Engineer: The starting design is a nanobody against a PqqD family protein from Sphingomonadales.

Target: MKQIANDRKITKSGNHVETLVDDEIVLMHIDSGKFFSLSETSRRMWELLGEHDTLPSLVDAMAAEYEVKRGQCEAELTSVLLDLQERTLVTVS

Nanobody: QVQLVESGGGLVQPGRSLRLSCAASGYILIMNSKAWYRQAPGKQRELVASIAAFRSPKYADSVKGRFTISRDNGKNTVYLQMNSLKPEDTAVYYCNVGRGRYWGQGTQVTVSS

The two are predicted to dock like this:
């Protein structure tokens, strides 16, 4: 299972255009023209990426906000962030 | 624009199993809440199972231990494994994403001898 090392920086790639539609963020990936919908938890995660650029920092913020076990939060965020990295919406460096 | 298409319904005998699938197309959905609802004739639509980020799945009391909700984020698909089916499980089953934002057209499940 892929993991993200705690000292890696996670940043939005900038390879997208985003807009608010009602209560969700719609992202268009520039190179592929694909659209993504971020609502509820994923919208909040995306907003917090602007303030938290490591996995532990993001996990701490999300787990506190949603009052969930840190281990489950970390596992789910890792999976989502790796998916977003593969789609070139975030960079892990 | 998200379209949801349910599949896997049908007519089965009591005690048998079915697996429902709900495939989403259009926009790719990231970490959205997912649920299955059902509506039997003459009844109100009821929640069967739900799954949300960071939460354990929730189930209606009538299906606990028999039904399992799961998801495959890579395929943008949510599933409902229905075991030990009973006649009272007969209903149209609806896929829901985004806490009521997107609905499928439903798939009929009929449990009868």
């Amino acid at each position: 299972m892929k993991q993200i090392a705690n000292d890696r920086k996670i940043t939005k790639s900038g390879n997208h255009v985003e807009t608010l539609v009602d209560d969700e963020i719609v992202l268009m990936h520039i190179d592929s023209g694909k659209f993504f919908s971020l609502s509820e938890t994923s919208r909040r995660m995306w907003e917090l990426l602007g303030e938290h650029d490591t996995l532990p920092s993001l996990v701490d913020a999300m787990a506190a906000e949603y009052e969930v076990k840190r281990g489950q939060c970390e596992a789910e965020l890792t999976s989502v962030l790796l998916d977003l990295q593969e789609r070139t919406l975030v960079t892990v460096s | 624009q998200v379209q949801l298409v349910e599949s896997g319904g049908g007519l089965v005998q009591p005690g048998r199993s079915l697996r429902l699938s709900c495939a989403a197309s259009g926009y790719i959905l990231i970490m959205n809440s997912k649920a299955w609802y059902r509506q039997a004739p003459g009844k109100q639509r009821e929640l069967v199972a739900s799954i949300a980020a960071f939460r354990s799945p929730k189930y209606a009391d009538s299906v606990k231990g028999r039904f399992t909700i799961s998801r495959d984020n890579g395929k943008n698909t949510v599933y409902l494994q229905m075991n030990s089916l009973k006649p009272e499980d007969t209903a149209v089953y609806y896929c829901n994403v985004g806490r009521g934002r997107y609905w499928g057209q439903g798939t009929q499940v009929t449990v009868s001898s």

How does it sit?

Analyst: Numbering runs sequentially along each chain. In CDR1, binder Ile28 and Ile30 pair backbones with the target strand carrying Phe35 and Ser37, while Tyr27 rests against it. CDR2's Phe54 nestles among the target's Thr41, Met62, Tyr66, Val68, Cys73, Glu76 and Leu77. CDR3's Arg99 forms a salt bridge with target Glu40, as does Arg101 with target Asp22, Asp23 and Glu24. All structures and binding effects here come from computation, not measurement.

Engineer: What does L29Y+R55Q+R99F do?

Analyst: It is predicted to diminish binding. Binder Tyr29 gains packing against target Ser37, but Gln55 loses arginine's hydrogen bond to the target's Tyr66 backbone, and Phe99 touches target Glu40 without a salt bridge. The polar losses may outweigh the added packing.

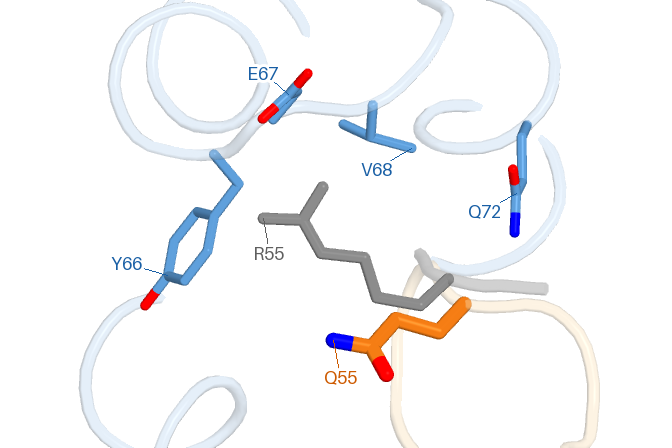
R55Q near target Tyr66, Glu67, Val68 and Gln72, with the old side chain gray, the new one orange and target residues blue. Each close-up shows one of several predicted models, with close polar atoms joined by dashes; only those that persist from model to model count as bonds in the text.

Engineer: And F54R+Y102T?

Analyst: That is computed to be strongly unfavorable, and no reliable pose emerges. Charged arginine probably suits Phe54's largely hydrophobic pocket poorly, though the binder also gives up Tyr102, which hydrogen-bonds to target Glu24.

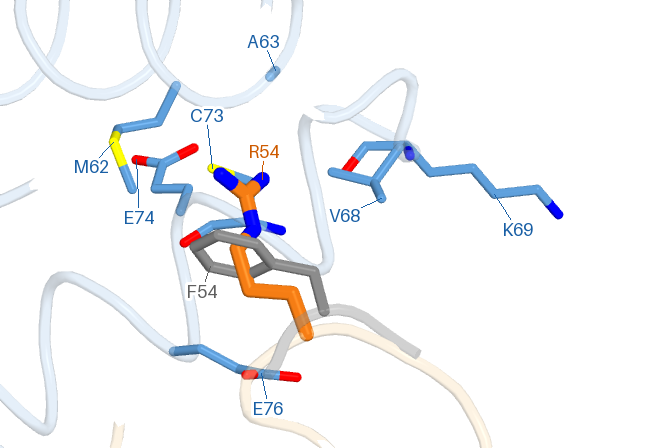
F54R overlaid on the earlier pose, near target Met62, Val68, Cys73 and Glu76.

Engineer: What about N32Q+F54G?

Analyst: Binding is predicted to diminish sharply, with the placement uncertain. Glycine would leave the pocket empty, and the longer glutamine might disturb binder Asn32's hydrogen bond to target Ser39.

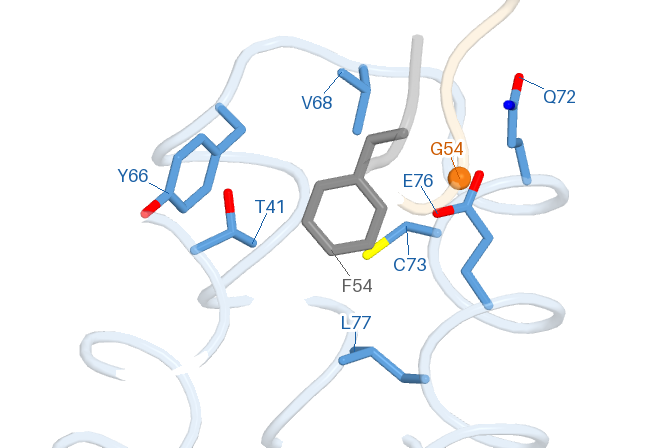
F54G superposed on the earlier pose, beside target Thr41, Tyr66, Val68 and Leu77.

Engineer: How does S33R+S56A+R101I fare?

Analyst: It is computed to be unfavorable. Binder position 33 loses its hydrogen bonds to target Glu40, Ala56 drops a marginal touch on target Gln72, and Ile101 cannot form arginine's salt bridges. The pose shifts, pulling binder Tyr27 from its usual partners, so the cause may be spread out.

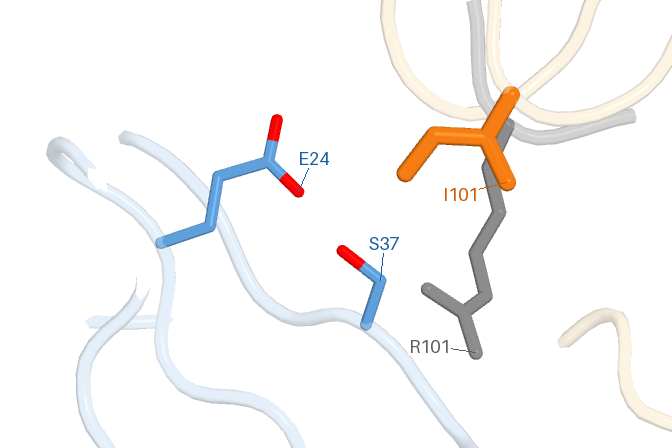
R101I near target Glu24 and Ser37, with the old binder laid onto the new pose.

Engineer: Suppose CDR1 takes I28R+L29I+I30E.

Analyst: This variant is predicted to diminish binding. Backbone pairing with target Phe35 and Ser37 disappears as the pose moves. Binder Arg28 lies against target Phe36 and Asp83, Ile29 has no stable contact, and Glu30 hydrogen-bonds to target Ser79. Ile30's former seat among target Phe36, Leu38 and Leu84 is probably too oily for a carboxylate.

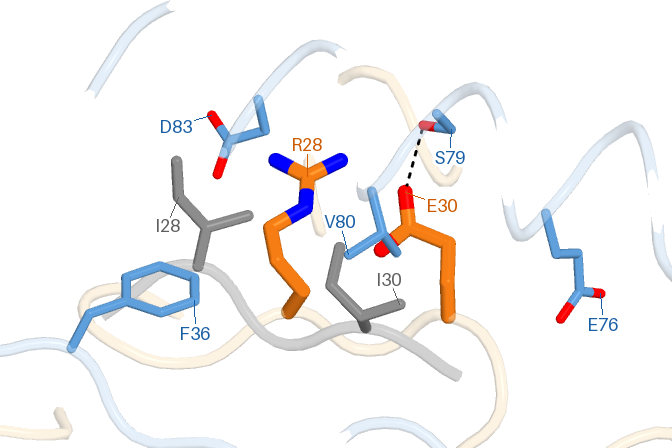
I30E and I28R near target Phe36, Ser79, Val80 and Asp83, with the old binder laid onto the new pose.

Engineer: What happens with I30H+S33K+F54M?

Analyst: It is computed to be very unfavorable, with no trustworthy pose. Histidine makes binder position 30 more polar, lysine replaces a hydrogen-bonding serine, and methionine lacks Phe54's flat ring. Any of these could contribute.

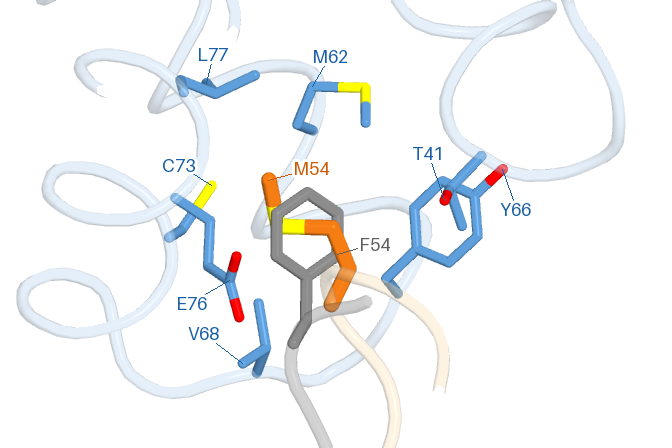
F54M among target Thr41, Met62, Tyr66, Val68 and Leu77.

Engineer: And L29I+F54H+R99Y?

Analyst: These mutations are predicted to diminish binding greatly, leaving the pose unresolved. Binder Leu29 has little contact to lose. Likelier causes are the smaller, more polar ring at 54 and the removal of Arg99's charge opposite target Glu40.

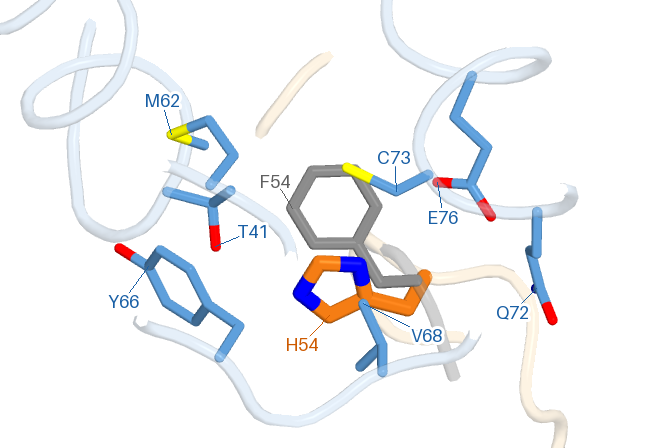
F54H overlaid on the earlier pose, near target Met62, Tyr66, Val68 and Glu76.

Engineer: What about S33G+G98A?

Analyst: The pair is computed to be unfavorable. Binder Gly33 loses the hydrogen bonds to target Glu40, and Ala98 only grazes target Glu24. The binder shifts and Ile28's backbone lets go of target Phe35, so small changes seem able to unsettle the strand pairing.

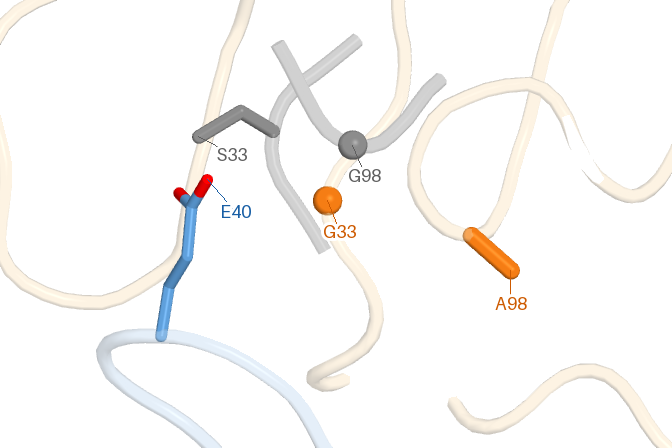
S33G and G98A beside target Glu40.

Engineer: How does G98N+R99S compare?

Analyst: Binding is predicted to diminish. Binder Asn98 adds hydrogen bonds to target Ser39 and the Ser37 backbone, while Ser99 trades the salt bridge with target Glu40 for a hydrogen bond. The pose slips, again parting binder Ile28 from target Phe35, which may cancel the gains.

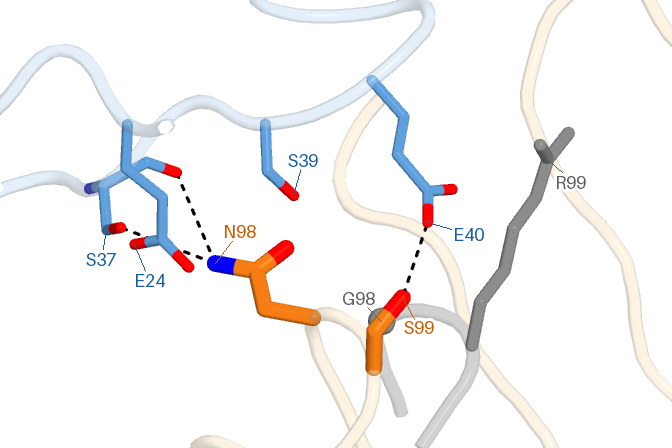
G98N and R99S near target Glu24, Ser37, Ser39 and Glu40.

Engineer: What does M31H+A53M+G98H give?

Analyst: It is predicted to boost binding and becomes the incumbent. Binder His31 keeps contact with target Val80 and hydrogen-bonds to target Asp83. Met53 covers target Thr41, Ser42 and Val80, the surface Met31 occupied. His98 hydrogen-bonds to target Asp23 and Glu40, which glycine's missing side chain could never do. Together these seem to outweigh binder Arg55's lost backbone bond to target Tyr66, though no single mutation can claim the credit.

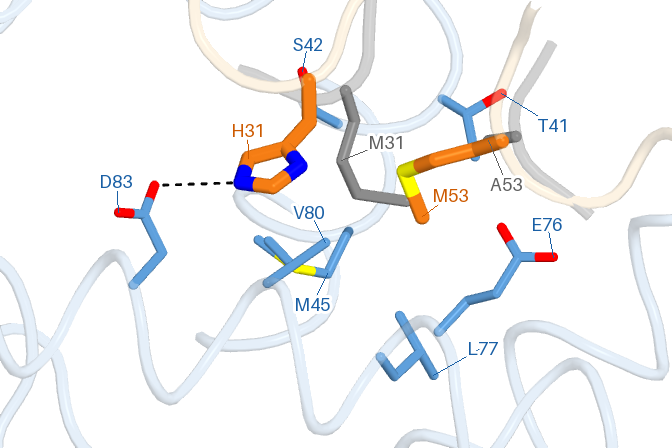
M31H and A53M near target Thr41, Ser42, Val80 and Asp83.

Engineer: From there, what about Y27S+F54W?

Analyst: That is computed to be strongly unfavorable. Binder Trp54 retains the pocket contacts and adds a hydrogen bond to target Glu76. Ser27, however, merely brushes target Phe35 and abandons Val26 and Ser37, while binder Ile30 loses target Ser42 and Leu84. The missing tyrosine is a plausible cause, but tryptophan's bulk may contribute.

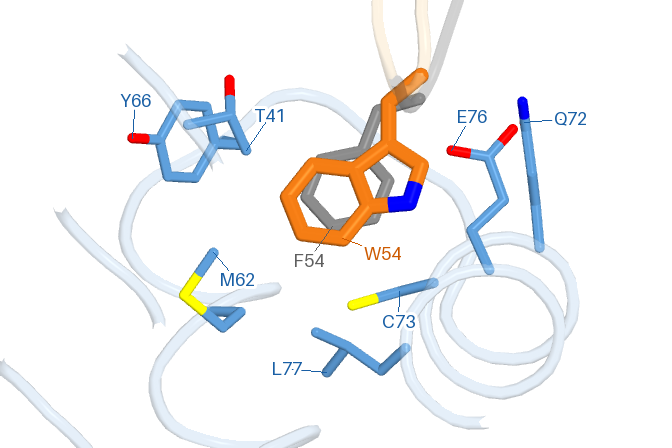
F54W among target Thr41, Met62, Tyr66, Glu76 and Leu77.

Engineer: And Y27N+F54G+R99I?

Analyst: Binding is predicted to diminish steeply, and no dependable pose remains. The binder loses the rings at both 27 and 54, along with the charge facing target Glu40, presumably leaving too little to anchor it.

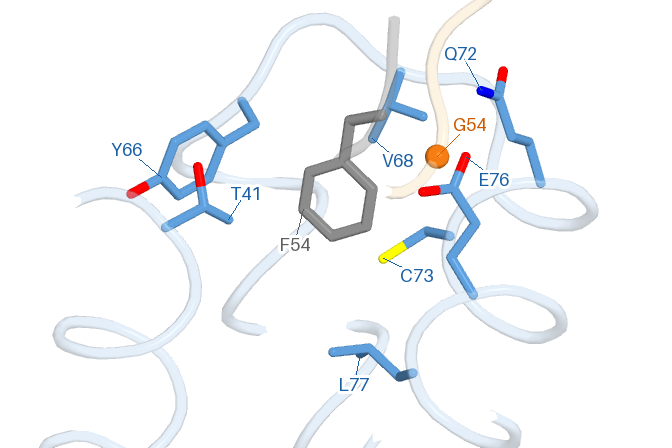
F54G placed on the earlier pose, near target Thr41, Tyr66, Cys73 and Leu77.

Engineer: What does Y27D+L29I do?

Analyst: It is computed to be highly unfavorable. Binder Ile29 skims target Ser37 just as leucine does, but Asp27 keeps only target Phe35, and the binder's Ile28 loses its backbone bond to Ser37. With Phe54 intact, this suggests that Tyr27's broad ring helps hold CDR1 against the strand.

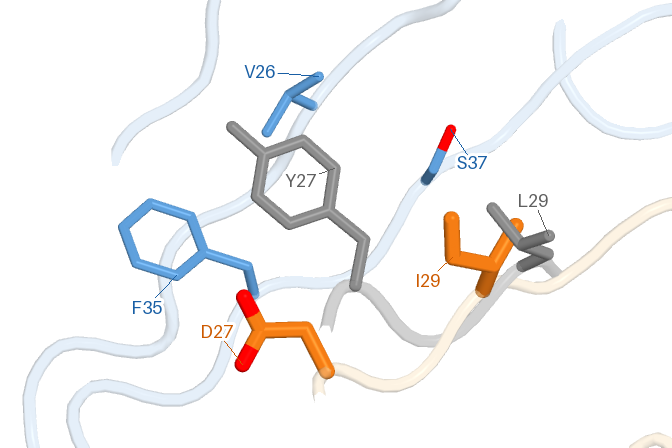
Y27D and L29I beside target Val26, Phe35 and Ser37.

Engineer: How about Y27R+L29G+F54E?

Analyst: The variant is predicted to diminish binding severely, with no credible placement. Both binder rings give way to charges, and glycine may loosen CDR1. Glu54 would also face the like charge of target Glu76.

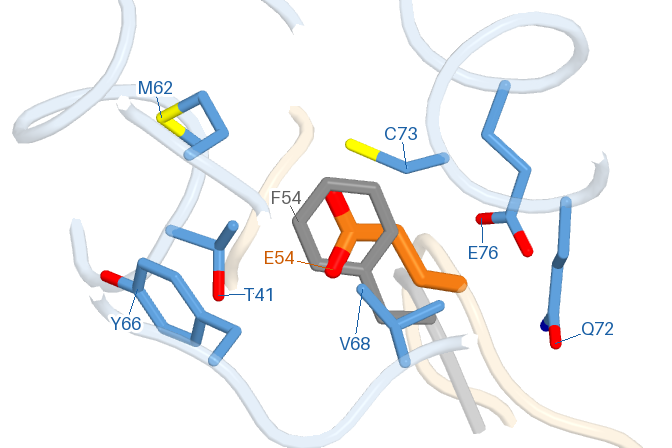
F54E superposed on the earlier pose, near target Met62, Tyr66, Val68 and Glu76.

Engineer: And F54N+R55Q in CDR2?

Analyst: That is computed to be very unfavorable, and the pose is uncertain. The incumbent's Arg55 only brushes target Gln72 and Glu76, so the likelier problem is small, polar asparagine in Phe54's pocket.

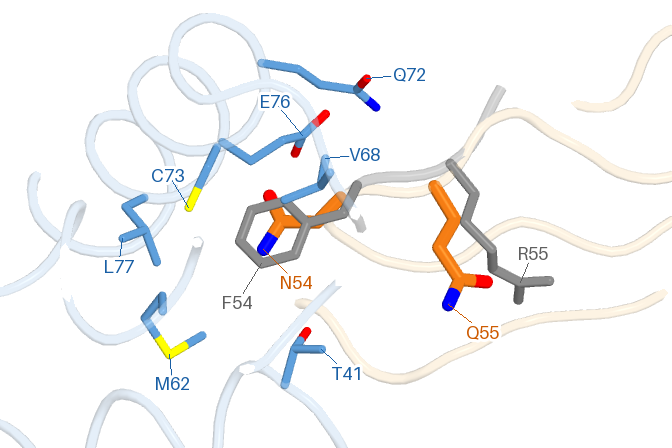
F54N and R55Q near target Thr41, Val68, Gln72 and Glu76.

Engineer: What comes of A52I+R55N+R101L?

Analyst: Binding is predicted to diminish. Binder positions 52 and 55 make little contact before or after. Leu101 forfeits the salt bridges to target Asp22, Asp23 and Glu24, and binder His98 loses its hydrogen bond to target Glu40. A hydrocarbon side chain seems a poor match for that acidic patch.

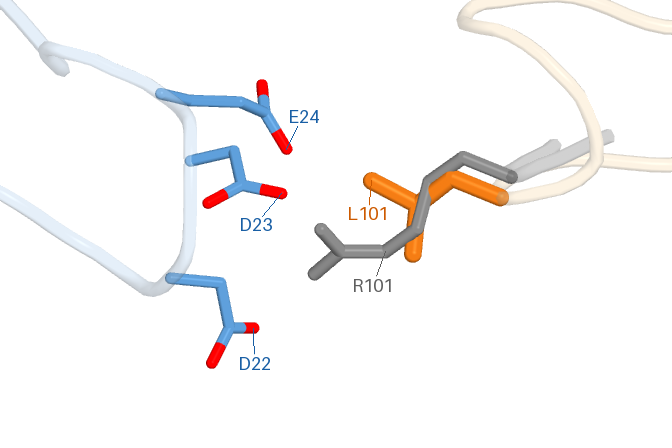
R101L beside target Asp22, Asp23 and Glu24.

Engineer: What about S33Y+H98D+R99I?

Analyst: It is computed to be favorable and becomes the incumbent. Binder Asp98 hydrogen-bonds to target Ser39, Asn32 gains a bond to target Ser37, and Ile28 meets target Lys34. Yet Tyr33 loses serine's bonds to target Glu40, Ile99 scarcely reaches that residue, Asp98 sits near the like-charged target Glu24, and Arg101's salt bridges vanish. The contacts do not readily explain the gain.

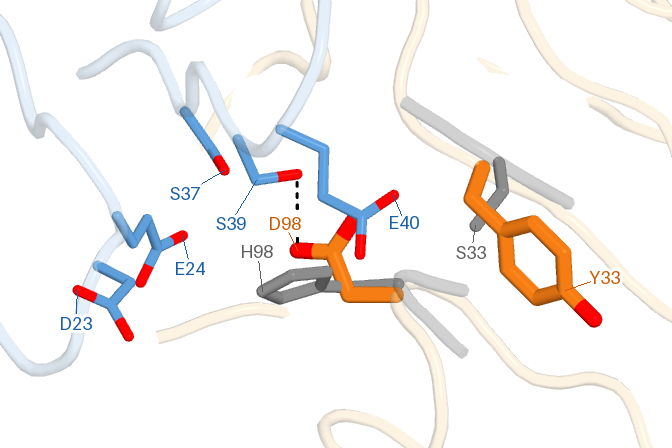
H98D and S33Y near target Glu24, Ser37, Ser39 and Glu40.

Engineer: How does L29E+F54K fare against that?

Analyst: It is predicted to diminish binding drastically, leaving no reliable pose. Lysine might reach target Glu76, but would not fill the pocket as a ring does. Binder Glu29 also puts a charge beside the paired strand.

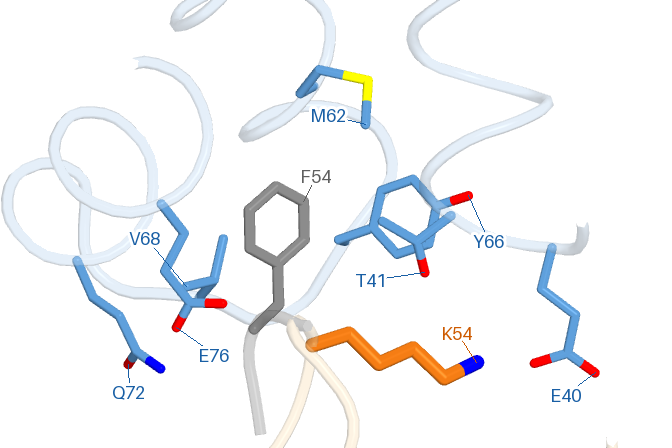
F54K overlaid on the earlier pose, near target Met62, Tyr66, Val68 and Glu76.

Engineer: And L29F+I99R?

Analyst: This pair is predicted to boost binding and is carried forward. Binder Phe29 lies against target Ser37, which leucine only skims, and Arg99 restores the salt bridge to target Glu40. The backbone of framework Asn73 also bonds to target Arg87. Better packing and charge pairing may both help.

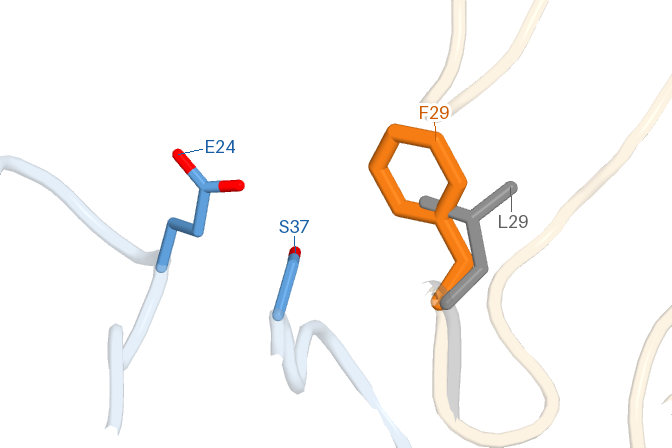
L29F near target Glu24 and Ser37.

Engineer: Which design is best overall?

Analyst: That last variant, carrying L29F+M31H+S33Y+A53M+G98D, with Arg99 back as at the start. It is computed to be far more favorable than the starting design, and its interface is modelled with confidence.

Final sequence: QVQLVESGGGLVQPGRSLRLSCAASGYIFIHNYKAWYRQAPGKQRELVASIAMFRSPKYADSVKGRFTISRDNGKNTVYLQMNSLKPEDTAVYYCNVDRGRYWGQGTQVTVSS

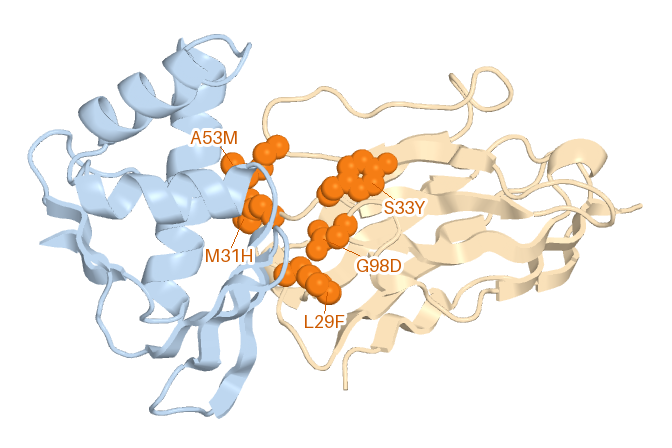
The final complex, with the target pale blue, the binder pale orange and side chains differing from the start as orange spheres.

Engineer: So what does this target want from a binder?

Analyst: The predictions favor phenylalanine at binder position 54, in the pocket around target Met62, Tyr66, Val68 and Leu77, and tyrosine at 27, against target Val26 and Phe35. Every variant replacing either fares much worse, although always with other mutations present. They also favor hydrophobic Ile28 and Ile30, with backbones paired to the target strand, and Asn32 bonding to target Ser37 and Ser39.

Around that core, the best design has Phe29 on target Ser37, His31 bonding to target Asp83, Met53 over target Thr41 and Val80, and Asp98 bonding to target Ser39. These gains come in combinations, so their individual worth is uncertain. Arginines at 99 and 101 and tyrosine at 102 suit the target's acidic Glu40, Asp23 and Glu24, though one variant improves without those salt bridges or Ser33's hydrogen bonds. The predictions argue against small, polar or charged replacements at 27 and 54, a charge at 30, and changes that pull CDR1 off the target strand.